# Shaping a nanobody against a capsular biosynthesis protein

The target is a capsular biosynthesis protein from Phycisphaerae, and the sequence used here may be just one domain of it. The binding site consists mostly of loops, with a few residues from helices and a strand, and it is rich in aspartate and glutamate.

Target sequence: MARQKSIMVDLDGVLCSEEAFHDRPLAQPLPGAQDAVRRLRAAGYIVVIYTARSWGEYRVTRQWLDDHGFEYDGLHMGKPVADYWIDDRAIAFTSWTEALPKIPGLQA

The binder is a nanobody of 115 residues, starting as: EVQLVESGGGLVQTGDSLRLSCAASGSTLINYSAAWFRQAPGKQRELVARVLSSGSASYADFAKVRFTISRDTAKQTVYLQMSSLRPEDTAVYYCAVYVRHREYWGQGTQVTVSS

Modelled complex:
Amino acid sequence: MARQKSIMVDLDGVLCSEEAFHDRPLAQPLPGAQDAVRRLRAAGYIVVIYTARSWGEYRVTRQWLDDHGFEYDGLHMGKPVADYWIDDRAIAFTSWTEALPKIPGLQA
Amino acid sequence: EVQLVESGGGLVQTGDSLRLSCAASGSTLINYSAAWFRQAPGKQRELVARVLSSGSASYADFAKVRFTISRDTAKQTVYLQMSSLRPEDTAVYYCAVYVRHREYWGQGTQVTVSS
Repeated sequence: MARQKSIMVDLDGVLCSEEAFHDRPLAQPLPGAQDAVRRLRAAGYIVVIYTARSWGEYRVTRQWLDDHGFEYDGLHMGKPVADYWIDDRAIAFTSWTEALPKIPGLQA
Repeated sequence: EVQLVESGGGLVQTGDSLRLSCAASGSTLINYSAAWFRQAPGKQRELVARVLSSGSASYADFAKVRFTISRDTAKQTVYLQMSSLRPEDTAVYYCAVYVRHREYWGQGTQVTVSS
């Protein structure tokens, strides 16, 4: 049996359209986002959404995810905002079509 | 760093049309929202139009019929098409872009509508 794996998935610009603070309730899921999260969990990943939104937005963010049918395992707020990340386990996101084939255990 | 440059302003007559442009440079923009604001002398800056990162647009009441916001993602440019201009549209028009949790503003372009 393969060991349990985890994946941290950004919210704004990855699962949903990135909107200005006052427009966040109007954000829409990005193409393929709900299916991507479902496929990650089906492949055995623990999926944690990791967002730069503040902890004060936790309830509203969780409600938005639930209303749009996201099936995830955890939600972590307060991701630091940075211009660049240097990390040996990162996937640079442009679209789910491009990202999924790069994730071990997912087919294109 | 994202830099915004507005253009297309100028002096026009009542009833004329103008197209304002806002060109973004410095970074590739994929998932961003954009807006046009304006500020007339002695007044507070006010929203004219916005386009969400998702593509949906909305407008201030005074702009709903006469103005159209759009963008060309390939050119990284945001537009405001203004028609049936009136003297009360005289203002400095500002472009704003929100992307990667940061808000960027241009320096503005003057639009002056004479009677």

Nothing here is measured in a lab: the structures and the effect of each replacement are all computer predictions. Residues are numbered sequentially along each chain, without an antibody scheme.

At the start, the binder meets the target mainly through two of its three binding loops, CDR2 and CDR3. Each variant makes one replacement in the template, the best design so far, and is compared with it. Only an improvement is carried forward.

## The CDR3 loop and neighbouring CDR1

What happens with Tyr98→Ile in the binder's CDR3? The variant is predicted to bind more weakly, so Tyr98 stays. The tyrosine lies against target Glu18, Glu19 and Ala20 and hydrogen-bonds to Arg24. With isoleucine, the binder cannot be placed reliably, plausibly because it has lost both a broad ring and a hydroxyl.

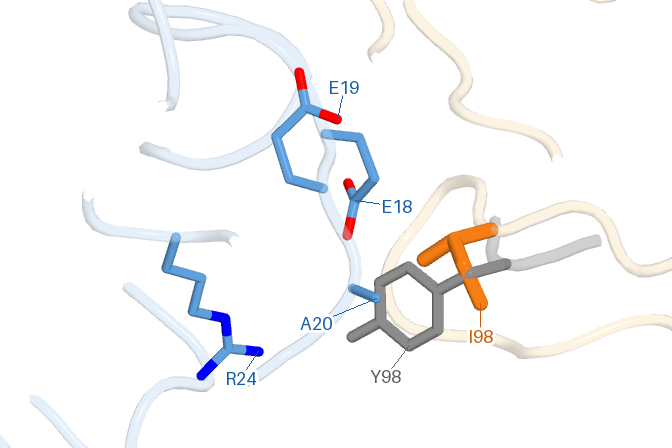
Tyr98→Ile, with the old side chain in gray, the new one in orange, and target Glu18, Glu19, Ala20 and Arg24 in blue. These views use one predicted model apiece and draw its polar contacts as dashes; the text counts only contacts that most of the models share.

And next door, what does Val99→Ile do? Predicted binding is about the same, and the template keeps valine. Either side chain only grazes target Glu18, so the extra carbon seems to find nothing useful to rest against.

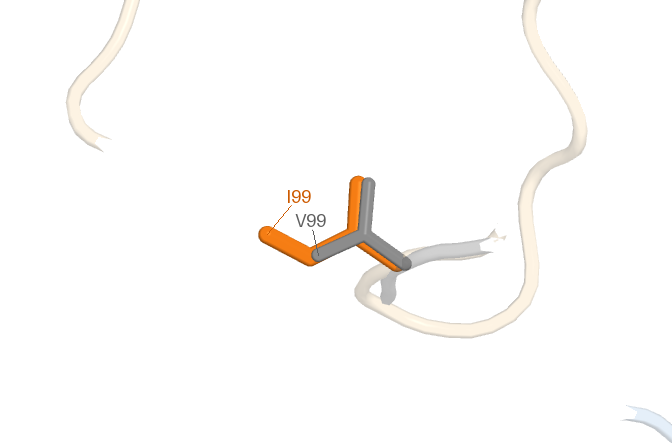
Val99→Ile, with no target residue near enough to be drawn.

How does Tyr32→Glu fare in CDR1? It is expected to hurt and is dropped. Tyr32 has no persistent contact with the target, and the variant has no dependable bound arrangement, so contacts do not explain the result. Negative charge near an acidic site may be costly, or the ring may support the loop's shape.

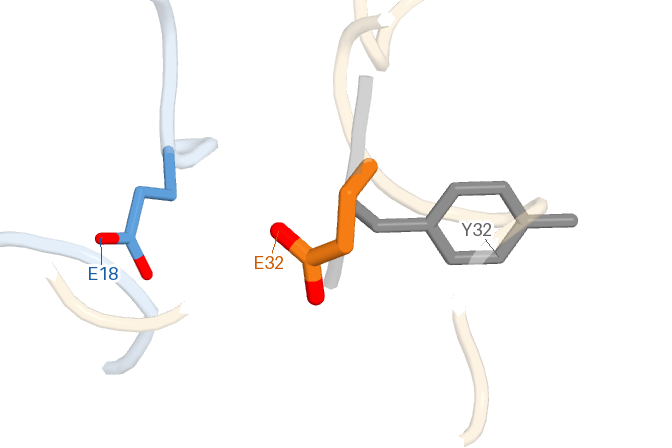
Tyr32→Glu, shown with target Glu18.

Back in CDR3, what comes of His101→Lys? The predicted effect is neutral, so histidine remains. Both residues touch target Ala52 and Val81 and make a backbone hydrogen bond to Glu18. Lysine gains salt bridges to target Asp10 and Glu18 but gives up packing against Asp12, while binder Arg100 loses its backbone bond to Glu18. The gains and losses may cancel.

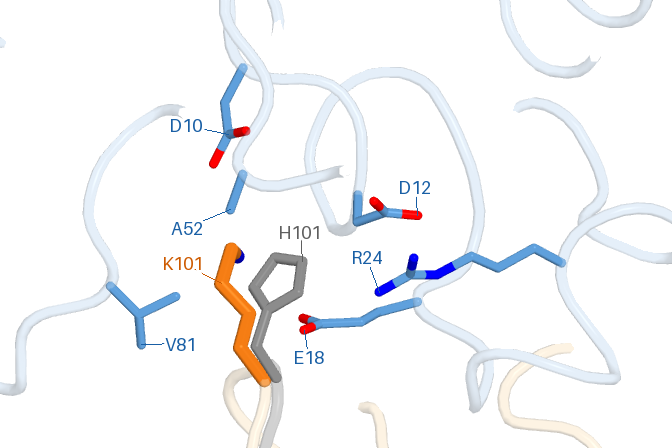
His101→Lys among target Asp10, Asp12, Glu18, Ala52 and Val81.

What about Arg100→Asn, one position earlier? This variant is predicted to bind more tightly and becomes the template. Asparagine keeps the backbone hydrogen bond to target Glu18 and adds a hydrogen bond to the backbone of target Ala82. Arginine makes no salt bridge here, which suggests that a short polar group with a partner is worth more than a charge without one.

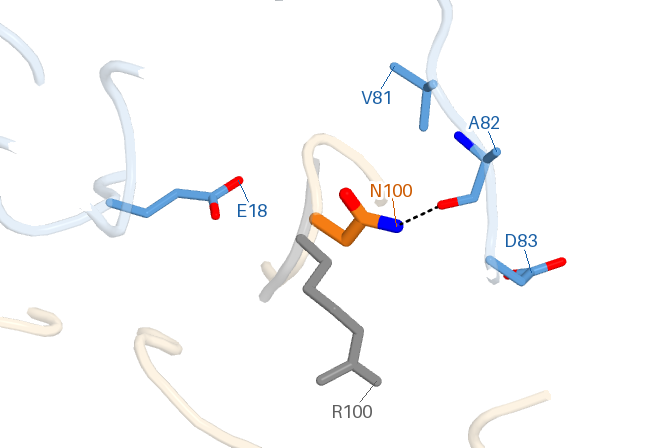
Arg100→Asn beside target Glu18, Val81, Ala82 and Asp83.

What does Arg102→Phe do, further along CDR3? It is predicted to impair binding, and arginine stays. In this template Arg102 rests against target Val81 and forms a salt bridge with Asp83. Phenylalanine preserves the Val81 contact but cannot pair with a carboxylate, so the missing salt bridge is the likely cost.

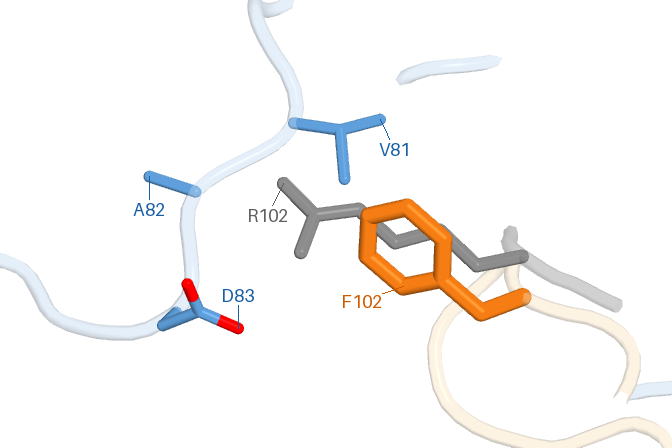
Arg102→Phe beside target Val81, Ala82 and Asp83.

## The CDR2 loop and the middle of CDR3

How does the binder take Ser53→Arg in CDR2? It is predicted to bind much more weakly, and the template is unchanged. Serine sits against target Glu18 and makes a backbone hydrogen bond to Glu19, whereas the arginine variant yields no trustworthy complex. Although the charge complements those glutamates, so long a side chain may not fit where the backbone comes this close.

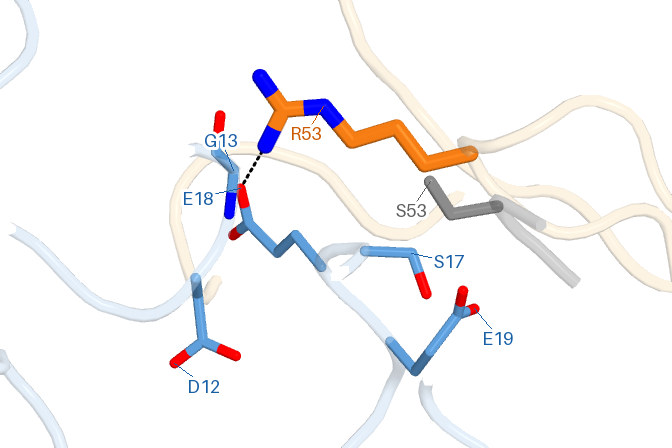
Ser53→Arg near target Asp12, Gly13, Ser17, Glu18 and Glu19.

What follows from Asn100→Val in CDR3? The calculation strongly disfavors it, so Asn100 remains. Asparagine links to target Glu18 and the backbone of Ala82, but with valine the binder's position becomes uncertain. Valine's side chain cannot hydrogen-bond, and its branching next to the main chain may also distort the loop.

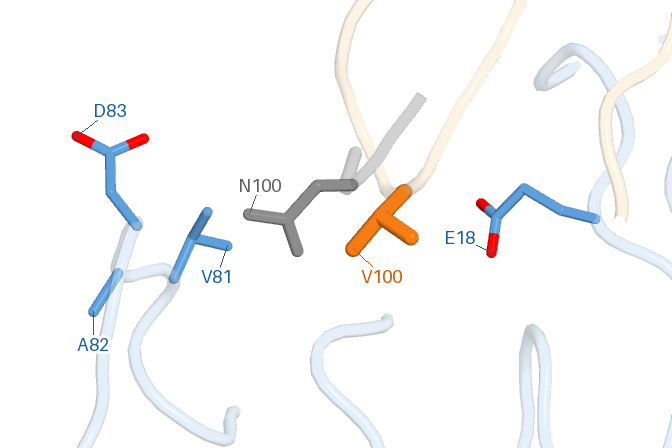
Asn100→Val with target Glu18, Val81, Ala82 and Asp83.

In CDR2, what is the effect of Arg50→His? The predicted effect is strongly negative, and arginine is retained. Arg50 lies against target Asp23 and forms a salt bridge with it, while the histidine variant has no reliable placement. Shorter and mostly uncharged at neutral pH, histidine probably cannot maintain that pair.

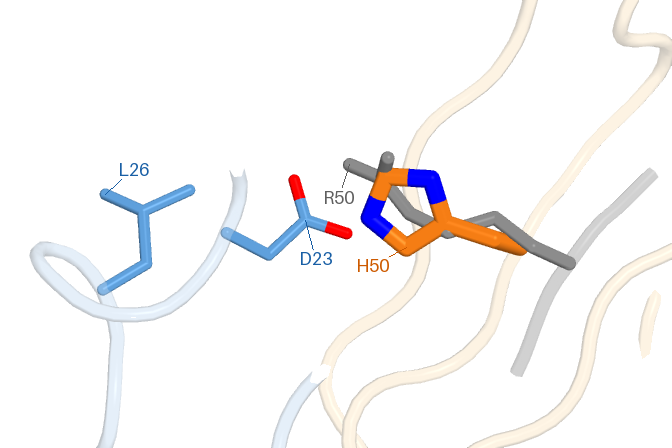
Arg50→His near target Asp23 and Leu26.

Where does Asn100→Ile, in CDR3, leave the design? It is expected to hurt greatly and is discarded. Asparagine's bonds to target Glu18 and Ala82 give way to an uncertain complex. Isoleucine shares valine's nonpolar, branched character, and since the larger arginine does fit here, shape and polarity are likelier explanations than size alone.

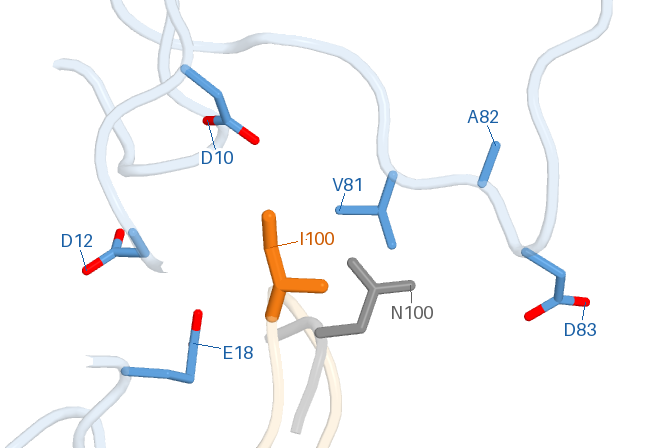
Asn100→Ile amid target Asp10, Asp12, Glu18, Val81, Ala82 and Asp83.

And His101→Tyr, at the adjacent position? It is predicted to improve binding and enters the template. Like histidine, tyrosine nestles against target Asp12, Ala52 and Val81 and makes a backbone hydrogen bond to Glu18. It also hydrogen-bonds to Asp12, so the benefit appears to come from adding a polar contact while keeping the existing fit.

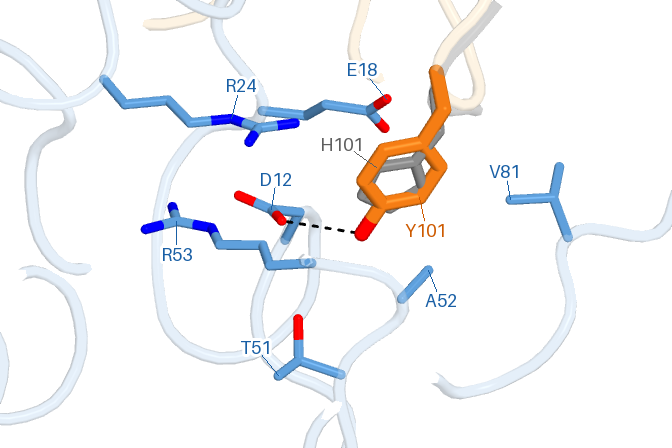
His101→Tyr among target Asp12, Glu18, Ala52 and Val81.

## The CDR1 and CDR3 side chains

What does Ser33→Trp do in CDR1? It is favored by the calculation, and Trp33 joins Asn100 and Tyr101 in the template. Serine only brushes target Glu19 and Ala20. Tryptophan packs against both, reaches target Asp23 and hydrogen-bonds to it. The indole probably fills unused space, with a ring NH that suits an acidic neighbour.

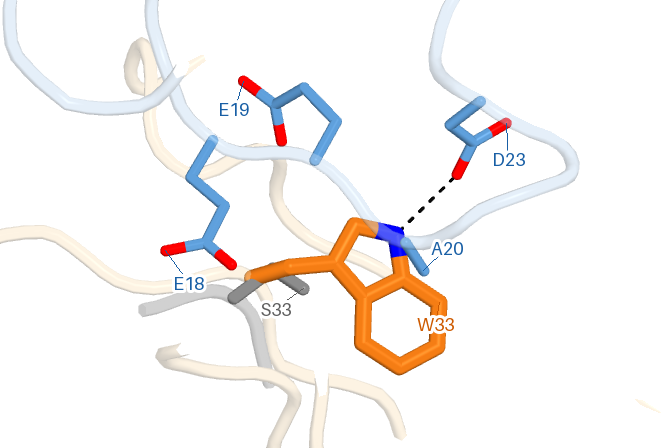
Ser33→Trp beside target Glu18, Glu19, Ala20 and Asp23.

With Trp33 present, what happens on going back through Tyr101→His in CDR3? The variant is predicted to bind more weakly, so tyrosine stays. Packing against target Asp12, Ala52 and Val81 survives, but the hydrogen bond to Asp12 disappears, as does the bond from binder Asn100 to target Ala82. Tyrosine may therefore help position its neighbour too.

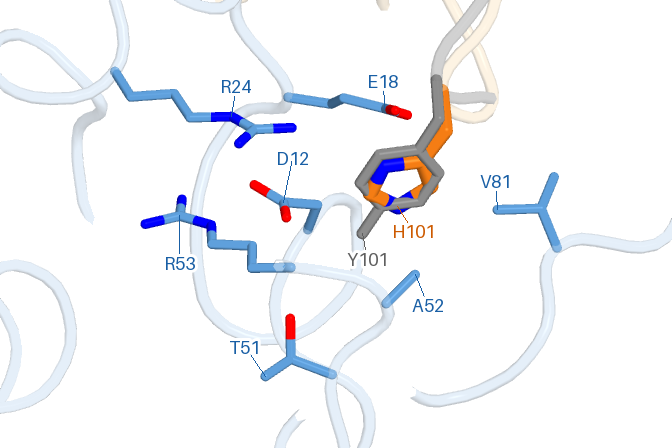
Tyr101→His with target Asp12, Glu18, Ala52 and Val81.

How does Tyr101→Ile compare with the template? It is predicted to impair binding severely and is set aside. Isoleucine retains the backbone bond to target Glu18 and the contact with Val81, but loses Asp12 and Ala52. Binder Asn100 again loses its bond to target Ala82. A short, nonpolar side chain seems unable to span this patch.

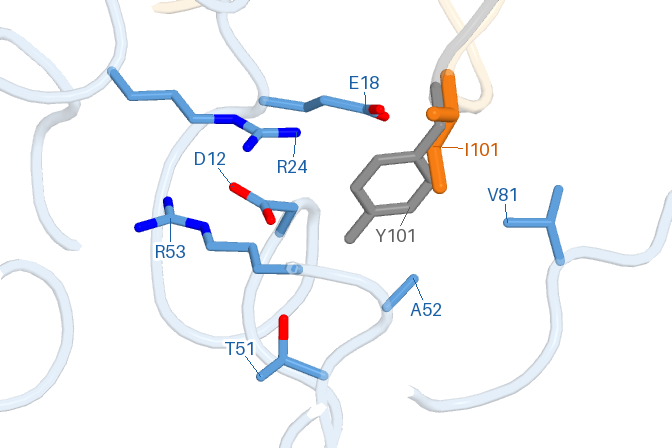
Tyr101→Ile near target Asp12, Glu18, Ala52 and Val81.

What, then, of Tyr101→Phe? The predicted effect is strongly negative, and Tyr101 remains. Phenylalanine lacks only the hydroxyl, the group able to bond to target Asp12, yet no dependable complex emerges. Tyrosine, histidine and lysine all reach into this patch with polar ends, so a purely hydrophobic group may sit poorly among its carboxylates.

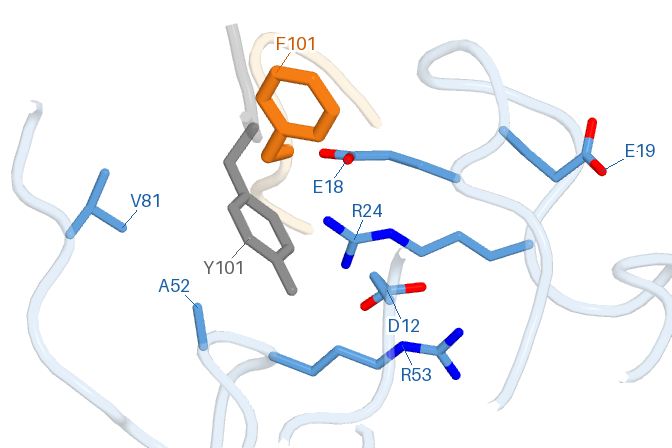
Tyr101→Phe among target Asp12, Glu18, Glu19, Ala52 and Val81.

## Around target Glu19 and Asp23

What is the result of Ser53→Asp in CDR2? The variant is predicted to bind far more weakly, so serine is kept. Ser53 makes a backbone hydrogen bond to target Glu19, while aspartate leaves the binding arrangement in doubt. Repulsion from the nearby glutamates is plausible, but arginine also fares badly, suggesting a need for something small and neutral.

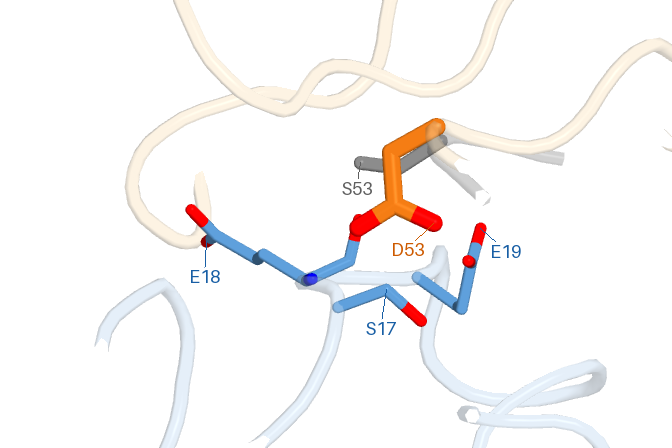
Ser53→Asp, with the variant laid onto the earlier design's pose, beside target Ser17, Glu18 and Glu19.

In the same loop, how does Arg50→Lys turn out? Predicted binding is essentially unchanged, and the template keeps arginine. Lysine reproduces both the packing and the salt bridge with target Asp23. Taken with the histidine result, this points to a positive charge on a long side chain as the feature that matters.

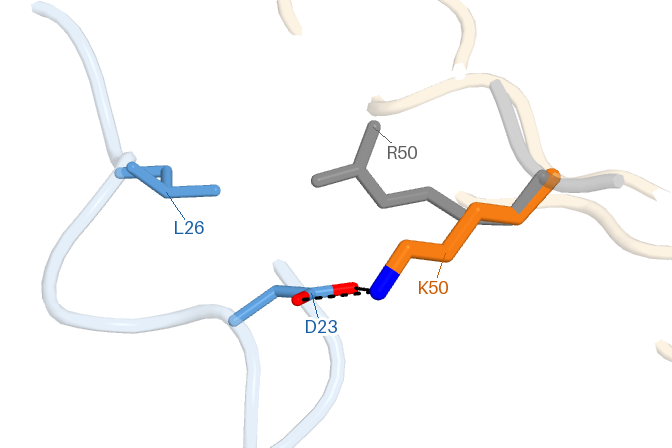
Arg50→Lys near target Asp23 and Leu26.

What does Trp33→Thr bring in CDR1? It is strongly disfavored by the calculation, so Trp33 stays. Threonine hydrogen-bonds to target Glu19 but gives up the packing across Glu19, Ala20 and Asp23, along with the bond to Asp23. Elsewhere, binder Asn31 gains packing and a hydrogen bond with target Gly13, and binder Ser53 meets target Ser17. These additions apparently cannot make up for the indole.

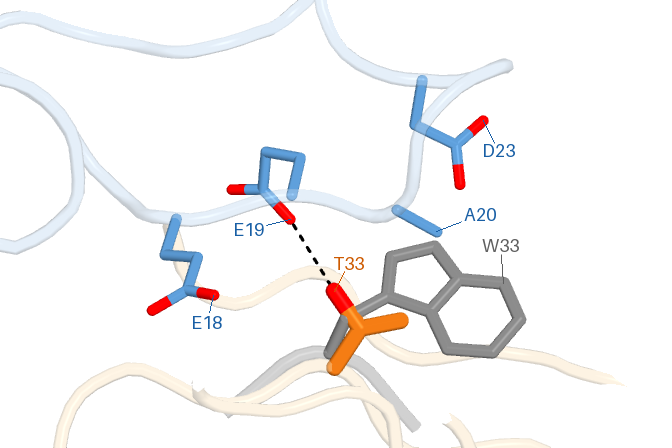
Trp33→Thr beside target Glu18, Glu19, Ala20 and Asp23.

## The whole interface

The best design carries Ser33→Trp, Arg100→Asn and His101→Tyr. It is predicted to bind much more tightly than the starting nanobody, although confidence in its modelled interface is only moderate.

Final sequence: EVQLVESGGGLVQTGDSLRLSCAASGSTLINYWAAWFRQAPGKQRELVARVLSSGSASYADFAKVRFTISRDTAKQTVYLQMSSLRPEDTAVYYCAVYVNYREYWGQGTQVTVSS

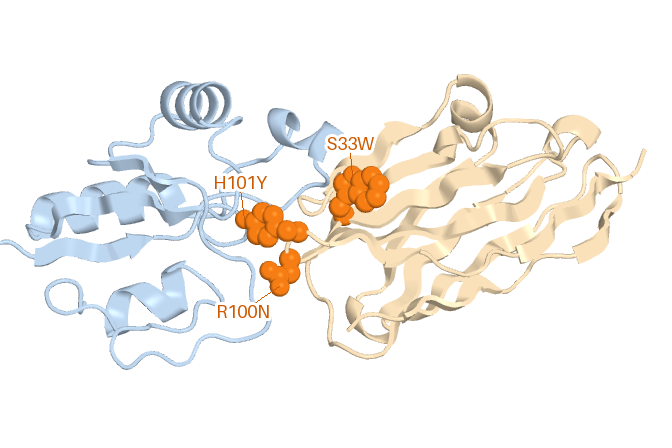
The final complex, with the target in pale blue, the binder in pale orange and the side chains that differ from the start as orange spheres.

So what does this target want from a binder? In CDR3, the predictions favor Tyr98 lying along target Glu18 to Ala20 and bonding to Arg24, a short polar Asn100 reaching the backbone of target Ala82, Tyr101 bonding to target Asp12, and Arg102 pairing with target Asp83. Around target Asp23, they favor the broad ring of binder Trp33 and either arginine or lysine at position 50. Binder position 53 does best as a small, neutral serine. Its neighbours Leu52 and Ser54 also contact the target, but no variant tests them.

The predictions disfavor purely hydrophobic replacements at binder positions 98, 100, 101 and 102, either charge at 53, histidine at 50, glutamate at 32 and small side chains at 33. Acidic as the site is, positive charge alone is not enough. The calculation favors side chains that fit the available space and bring a polar or charged group to a specific partner on the target.